Researcher: The starting design is a nanobody against a bacterial nucleotidyltransferase, possibly just one domain of the enzyme.

The target sequence is: MNHLEKLVRQYYQWRGYIVRGNVRVGALEQGGWSGELDIVAYHPYSDHLIHLEPSIDTHTWEEREIRFQRKFEAGRRYIHRDIFPWLAETTPLEQVAILVSATRRELGGGRVVSIDEFVDMVKEAVLRCGPLCRSAIPEEYDLLRTLQLALCGYRRVAAGKRESWNLIG

The starting nanobody is: EVQLVESGGGLVQAGGSLGLSCSASGLTLSKYSVGWYRQAPGKQREFVARIFGSGFTFYADTVKGRFTISRDNAKNTVYLQMNSLKPEDTAVYYCSSRVSRDRDYWGQGTLVTVSS

Predicted complex (target, then binder):
């Protein structure tokens, strides 16, 4: 599991989604699988079902279209059957590719967002938590907790209370 | 035309019980998930419980063990049984069903007041 995929999974888990990662779907009679999905998540509070395919690839858009069409078609066919069979079949599925760029906004029937756009959304949510000592993100979300420390600090010190000192490095 | 109508709200003392109903016309509730939400004055609307056609259910942590969501398909009605009520449960309660990516139906709400 790469770093981008781990960040995406932690974000949705932290936001209260039921998350399944790296799942194989559409078992074939002869063995093997019709597809493999990176992230599928459902939020019972908002009734939101989302399928995400994060990638740091440098492929052409034509190469991406072939690959993501297969991934997203497998998602449309098998998520309700294989991943969340208790969902109503009428639950709408949102499908998103998270890529290095978003010069195209559609791919294989899904929406394209850039890594930068996704990370900006994550940062905005983390900023709302404030300093780590006041409302720490749970330890199991170690990437988000580190991001909280970087963006919000551990303890906010009021201006003018610190004396000058030599910082290390 | 789709309509969702909540009923059963009222005034109840802390520790008491109250049953809410959500009836639908123009929509077969058993084909969709149905959720209960509530909104107290000055607060954001919050999730309470959800039921699926499969019978599977979800509850917010604040109501687990006290509230029960259920369905009567013959009456096209979803219920919320609320037991061991607390003043913090005071809110307008709404039922909702999402039928497509861009279409949610909501009732007008029923007021529940829990006095101490």
């Amino acid at each position: 599991m790469n770093h981008l995929e781990k960040l995406v999974r932690q974000y949705y888990q932290w936001r209260g989604y039921i998350v399944r990662g790296n799942v194989r779907v559409g078992a074939l009679e002869q063995g093997g699988w019709s597809g493999e999905l990176d992230i599928v998540a459902y939020h019972p509070y908002s009734d939101h079902l989302i399928h995400l395919e994060p990638s740091i690839d440098t492929h052409t858009w034509e190469e991406r279209e072939i690959r993501f069409q297969r991934k997203f078609e497998a998602g449309r066919r098998y998520i309700h059957r294989d991943i969340f069979p208790w969902l109503a079949e009428t639950t709408p599925l949102e499908q998103v590719a998270i890529l290095v760029s978003a010069t195209r906004r559609e791919l294989g029937g899904g929406r394209v967002v850039s890594i930068d756009e996704f990370v900006d959304m994550v940062k905005e949510a983390v900023l709302r938590c404030g300093p780590l000592c006041r409302s720490a993100i749970p330890e199991e979300y170690d990437l988000l907790r580190t991001l909280q420390l970087a963006l919000c600090g551990y303890r906010r010190v009021a201006a003018g209370k610190r004396e000058s000192w030599n910082l290390i490095g | 035309e789709v309509q969702l109508v909540e009923s059963g709200g009222g005034l109840v003392q802390a520790g008491g019980s109250l049953g809410l109903s959500c009836s639908a016309s123009g929509l077969t509730l058993s084909k969709y998930s149905v959720g209960w939400y509530r909104q107290a004055p000055g607060k954001q609307r919050e999730f309470v419980a959800r039921i699926f056609g499969s019978g599977f259910t979800f509850y917010a942590d604040t109501v687990k063990g006290r509230f029960t969501i259920s369905r009567d398909n013959a009456k096209n009605t979803v219920y919320l049984q609320m037991n061991s009520l607390k003043p913090e449960d005071t809110a307008v309660y709404y039922c909702s069903s999402r039928v497509s990516r861009d279409r949610d139906y909501w009732g007008q709400g029923t007021l529940v007041t829990v006095s101490s």

How does it sit on the target?

Modeller: All structures and binding effects here are computed predictions, and none is measured. Numbering runs sequentially along each chain, not by an antibody scheme.

The site consists of target loops and adjoining strands. In the binder's CDR2, Phe52, Ser54, Phe56 and Phe58 gather around target Trp86. Target Asp47 forms a salt bridge with binder Arg50 and hydrogen bonds with binder Ser33 and Arg98. Lys31 and Tyr32 of CDR1 meet target Thr90, framework Tyr37 and Phe47 meet target Tyr45, and Arg101 of CDR3 reaches target Pro92 and Leu93.

Researcher: What happens in CDR3 on changing aspartate 102 to serine together with arginine 103 to leucine?

Modeller: Predicted binding is improved, and this variant becomes the current lead. Neither position keeps a consistent contact with the target before or after, so contacts don't explain the gain. Since the substitutions come together, neither can take the credit alone.

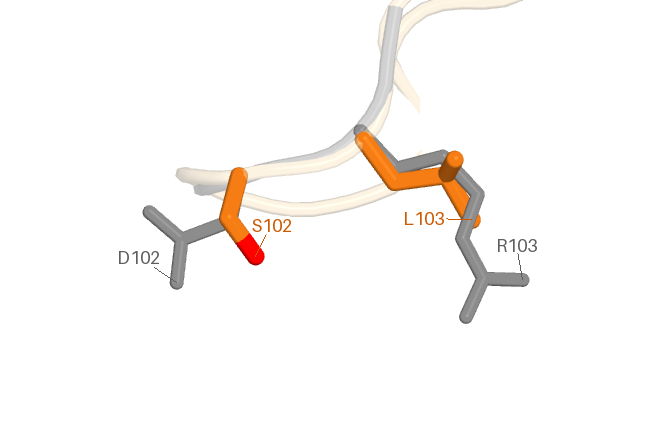
Aspartate 102 to serine and arginine 103 to leucine, with old side chains gray and new ones orange; target residues, blue in close-ups, are too distant to appear. The close-ups each come from a single predicted structure, whose polar contacts are dashed; the text follows the consensus of the predictions, so the two can differ.

Researcher: And arginine 101 to leucine, next door?

Modeller: The modelled interaction gets stronger, so the leucine is carried forward. In the current lead, Arg101 rests against target Pro92 and Glu94. Leucine keeps those contacts and also lies against Leu93. A compact nonpolar side chain probably suits this patch better than a long, flexible, charged one, despite the nearby glutamate.

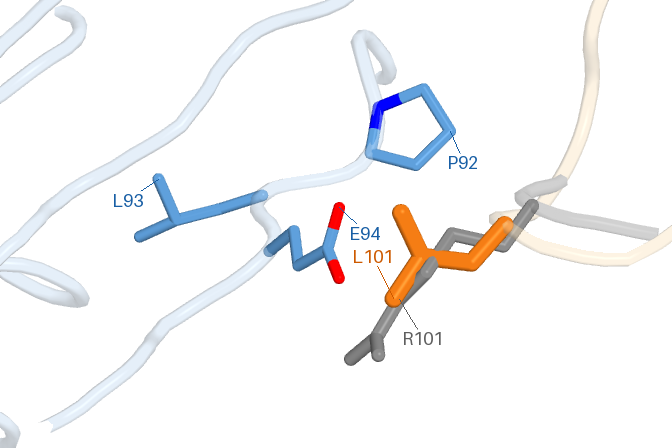
Arginine 101 to leucine, with target Pro92, Leu93 and Glu94.

Researcher: What about phenylalanine 52 to leucine, in CDR2?

Modeller: Predicted affinity falls sharply, and Phe52 stays. Its ring nestles against target Tyr42, Trp86 and Leu87, whereas the leucine variant cannot be placed reliably on the target. Leucine is also hydrophobic, which suggests that this spot needs the ring's breadth and flatness.

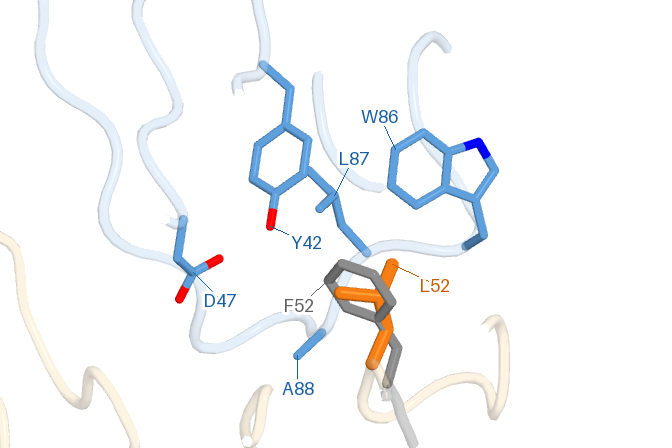
Phenylalanine 52 to leucine, laid onto the earlier design's pose, with target Tyr42, Asp47, Trp86, Leu87 and Ala88.

Researcher: How does serine 33 to lysine fare, in CDR1?

Modeller: It is far inferior to the current lead by the score and is dropped. Serine hydrogen-bonds to target Asp47; with lysine, the binding arrangement becomes uncertain. A positive charge near an aspartate can look attractive, but lysine may be too long for the space.

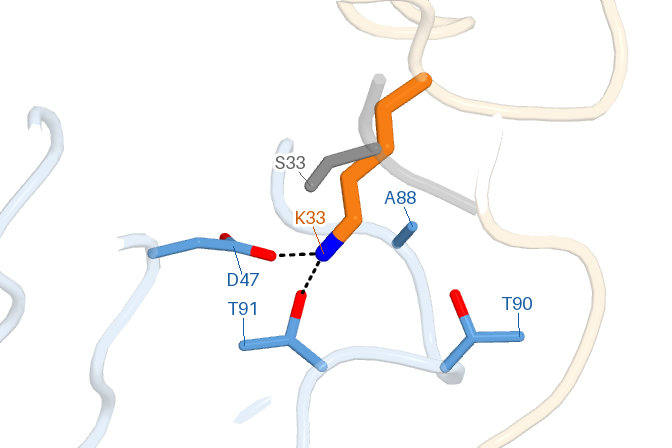
Serine 33 to lysine, with target Asp47, Ala88, Thr90 and Thr91.

Researcher: What does phenylalanine 58 to arginine do?

Modeller: Predicted binding is greatly reduced, so the current lead stands. This CDR2 ring lies against target Ile18, Pro44 and Trp86, and no dependable pose emerges with arginine. Trading a ring for a flexible, charged chain plausibly spoils the fit to that largely nonpolar surface.

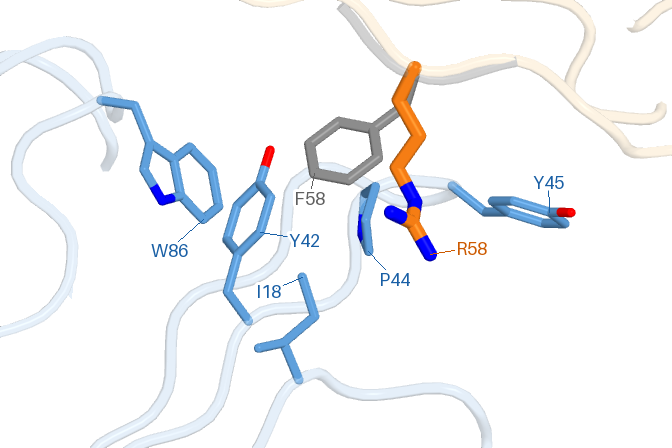
Phenylalanine 58 to arginine, laid onto the earlier design's pose, with target Ile18, Tyr42, Pro44, Tyr45 and Trp86.

Researcher: And arginine 98 to asparagine, in CDR3?

Modeller: The modelled interaction gets much weaker, and Arg98 is retained. It hydrogen-bonds to the backbone of target Asp47 while leaning on Pro92. Asparagine can donate hydrogen bonds too, but probably lacks the reach to bridge those residues. The variant's placement is too uncertain to confirm that.

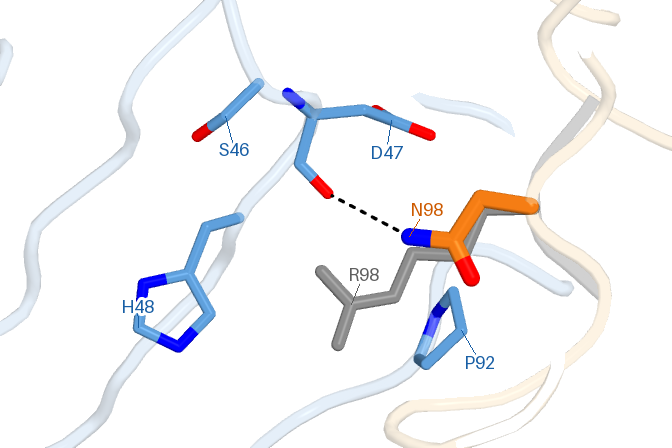
Arginine 98 to asparagine, with target Ser46, Asp47, His48 and Pro92.

Researcher: What about the neighbouring substitution, valine 99 to alanine?

Modeller: Predicted binding is essentially unchanged, and the current lead keeps valine. Either side chain only grazes target Thr90 and Pro92, so trimming it seems to remove little that matters.

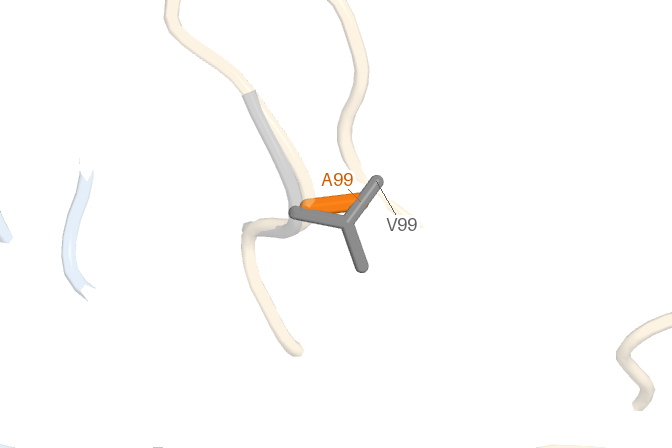
Valine 99 to alanine, with no target residue near enough to be drawn.

Researcher: How does leucine 101 to valine compare?

Modeller: Predicted affinity falls steeply, so leucine remains. It spans target Pro92, Leu93 and Glu94, while valine reaches only Pro92. Taken with the arginine result, this suggests that the position needs both nonpolar character and enough length. Valine is a carbon shorter and branches right beside the backbone.

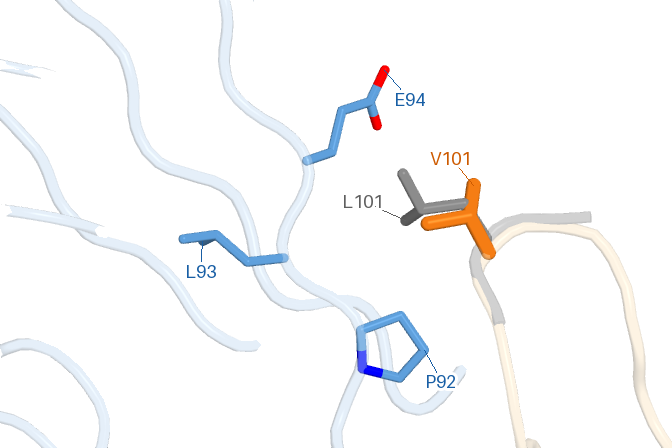
Leucine 101 to valine, with target Pro92, Leu93 and Glu94.

Researcher: And phenylalanine 58 to valine?

Modeller: By the score, this variant is far inferior, and it is set aside. Valine holds on to target Pro44 but loses the ring's contacts with Ile18 and Trp86. As both arginine and valine fare badly here, a large nonpolar face is probably what counts.

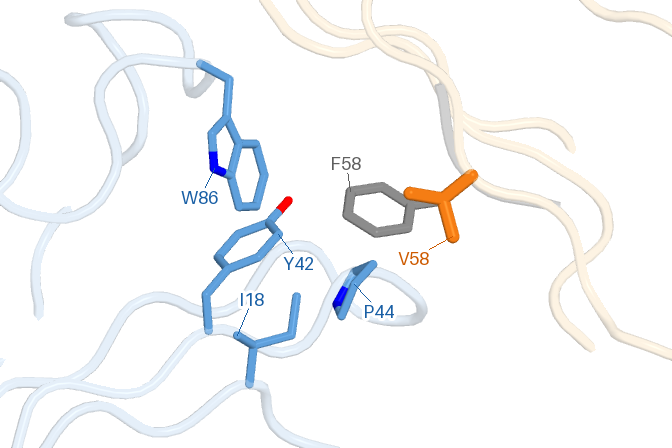
Phenylalanine 58 to valine, with target Ile18, Tyr42, Pro44 and Trp86.

Researcher: What happens with serine 33 to asparagine?

Modeller: Predicted affinity rises, making this the current lead. Asparagine preserves the hydrogen bond to target Asp47, settles against that residue, and adds hydrogen bonds to Thr91 and the backbone of Ala88. Its short amide can both donate and accept, and apparently reaches partners that serine misses without lysine's excess length.

Nearby contacts shift too. Binder Arg50 loses its salt bridge to target Asp47 but gains a hydrogen bond to the backbone of Tyr45. Binder Ser54 gains a backbone-to-backbone hydrogen bond with target Trp86, and binder Phe58 leaves target Ile18 and Trp86 for Tyr45. The gain may reflect this whole rearrangement.

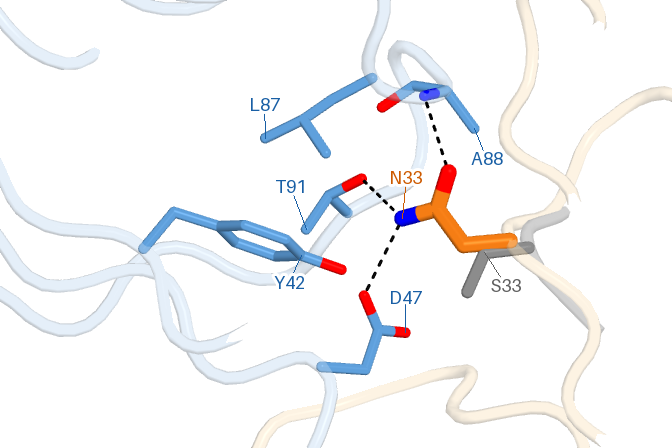
Serine 33 to asparagine, with target Tyr42, Asp47, Leu87, Ala88 and Thr91.

Researcher: What does tyrosine 32 to valine do, also in CDR1?

Modeller: The modelled interaction stays about as strong, and tyrosine is kept. Its ring rests on target Thr90, while valine merely brushes Ala88 and Thr90. The ring's contact therefore appears to contribute little.

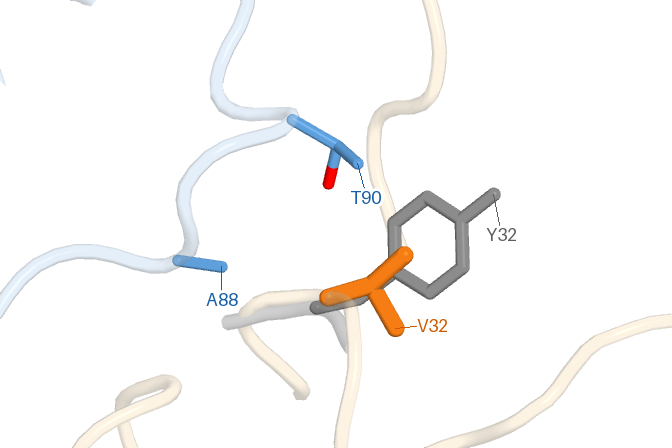
Tyrosine 32 to valine, with target Ala88 and Thr90.

Researcher: And asparagine 33 to tryptophan?

Modeller: Predicted binding is severely reduced, so Asn33 stays. Asparagine links target Asp47, Ala88 and Thr91, but the tryptophan variant has no trustworthy placement. Its bulky ring probably cannot fit or reproduce those hydrogen bonds. Together with serine and lysine, this points to a confined polar site.

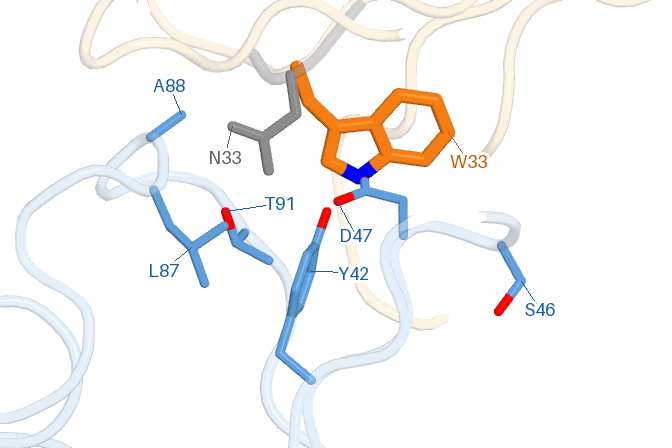
Asparagine 33 to tryptophan, laid onto the earlier design's pose, with target Tyr42, Ser46, Asp47, Leu87, Ala88 and Thr91.

Researcher: How about tyrosine 32 to histidine?

Modeller: Predicted affinity holds roughly level, leaving the current lead in place. Histidine lies against target Thr90 as tyrosine does and adds a hydrogen bond to it. That bond may simply replace one with water. As with valine, the side chain's identity seems to matter little here.

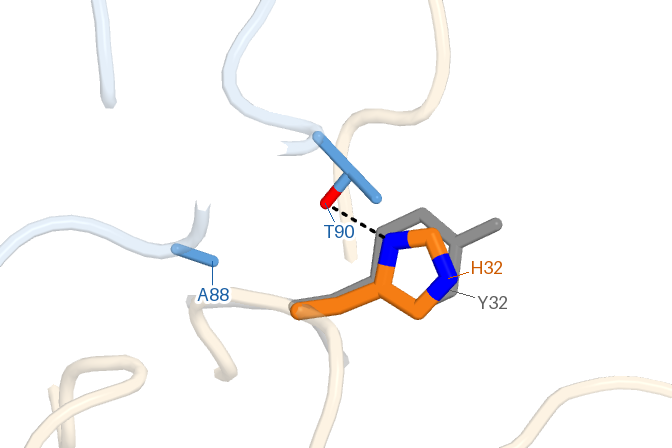
Tyrosine 32 to histidine, with target Ala88 and Thr90.

Researcher: What comes of arginine 50 to tyrosine, in CDR2?

Modeller: The modelled interaction gets far weaker, and arginine is kept. Arg50 hydrogen-bonds to the backbones of target Pro44 and Tyr45 and lies alongside Asp47. With tyrosine, the complex is too uncertain to assign contacts. A rigid ring with a single hydroxyl is probably a poor replacement for arginine's spread of hydrogen-bond donors.

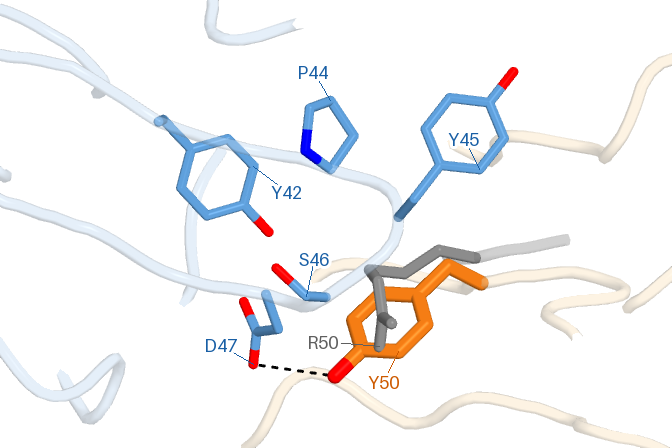
Arginine 50 to tyrosine, with target Tyr42, Pro44, Tyr45, Ser46 and Asp47.

Researcher: And serine 54 to asparagine, in the same loop?

Modeller: Predicted binding is about the same, so serine remains. Asparagine gives up serine's side-chain hydrogen bond to the backbone of target Trp86, but still touches that residue and keeps the backbone-to-backbone bond. The main chain may matter more here than the hydroxyl.

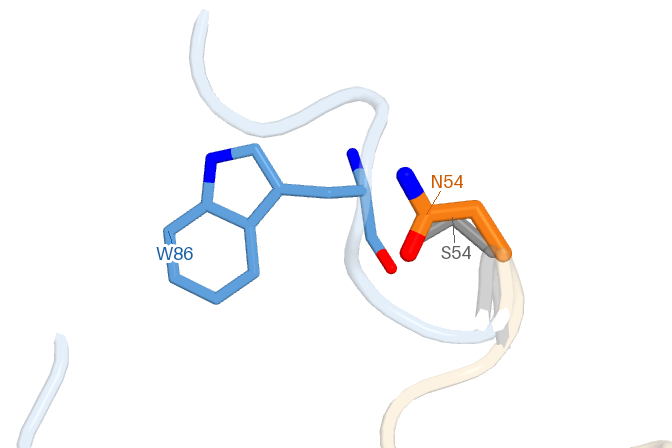
Serine 54 to asparagine, with target Trp86.

Researcher: Which design is best overall?

Modeller: The one combining serine 33 to asparagine, arginine 101 to leucine, aspartate 102 to serine and arginine 103 to leucine. It is far superior to the start by the score, and its interface is predicted with confidence.

Its sequence is: EVQLVESGGGLVQAGGSLGLSCSASGLTLSKYNVGWYRQAPGKQREFVARIFGSGFTFYADTVKGRFTISRDNAKNTVYLQMNSLKPEDTAVYYCSSRVSLSLDYWGQGTLVTVSS

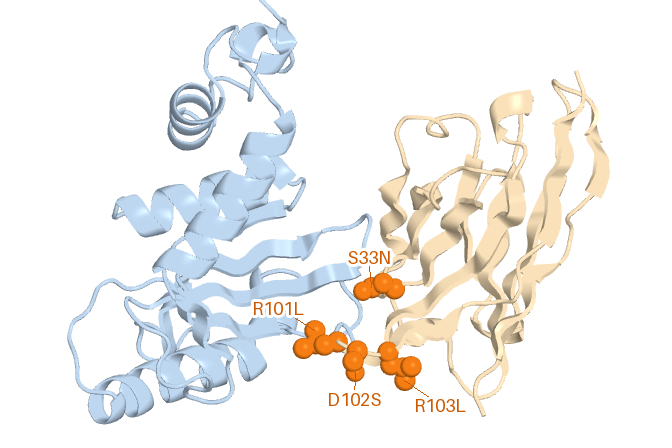
The whole final complex, with the target pale blue, the binder pale orange and the side chains that differ from the start as orange spheres.

Researcher: What does this target want from a binder?

Modeller: The predictions favor aromatic rings at binder positions 52 and 58, the first against target Tyr42, Trp86 and Leu87, the second against Pro44 and Tyr45. They favor arginines at binder positions 50 and 98, hydrogen-bonding to the target backbone at Pro44, Tyr45 and Asp47. Binder position 33 does best with a compact polar amide linking target Asp47, Ala88 and Thr91, and position 101 with a nonpolar side chain long enough to cover target Pro92 through Glu94.

Serine 102 and leucine 103 in the binder are favored as a pair, for reasons the contacts don't reveal, while positions 32, 54 and 99 tolerate the substitutions tried. The predictions argue against removing the rings at 52 and 58, replacing the arginines at 50 and 98, shortening Leu101, or putting a long or bulky side chain at 33.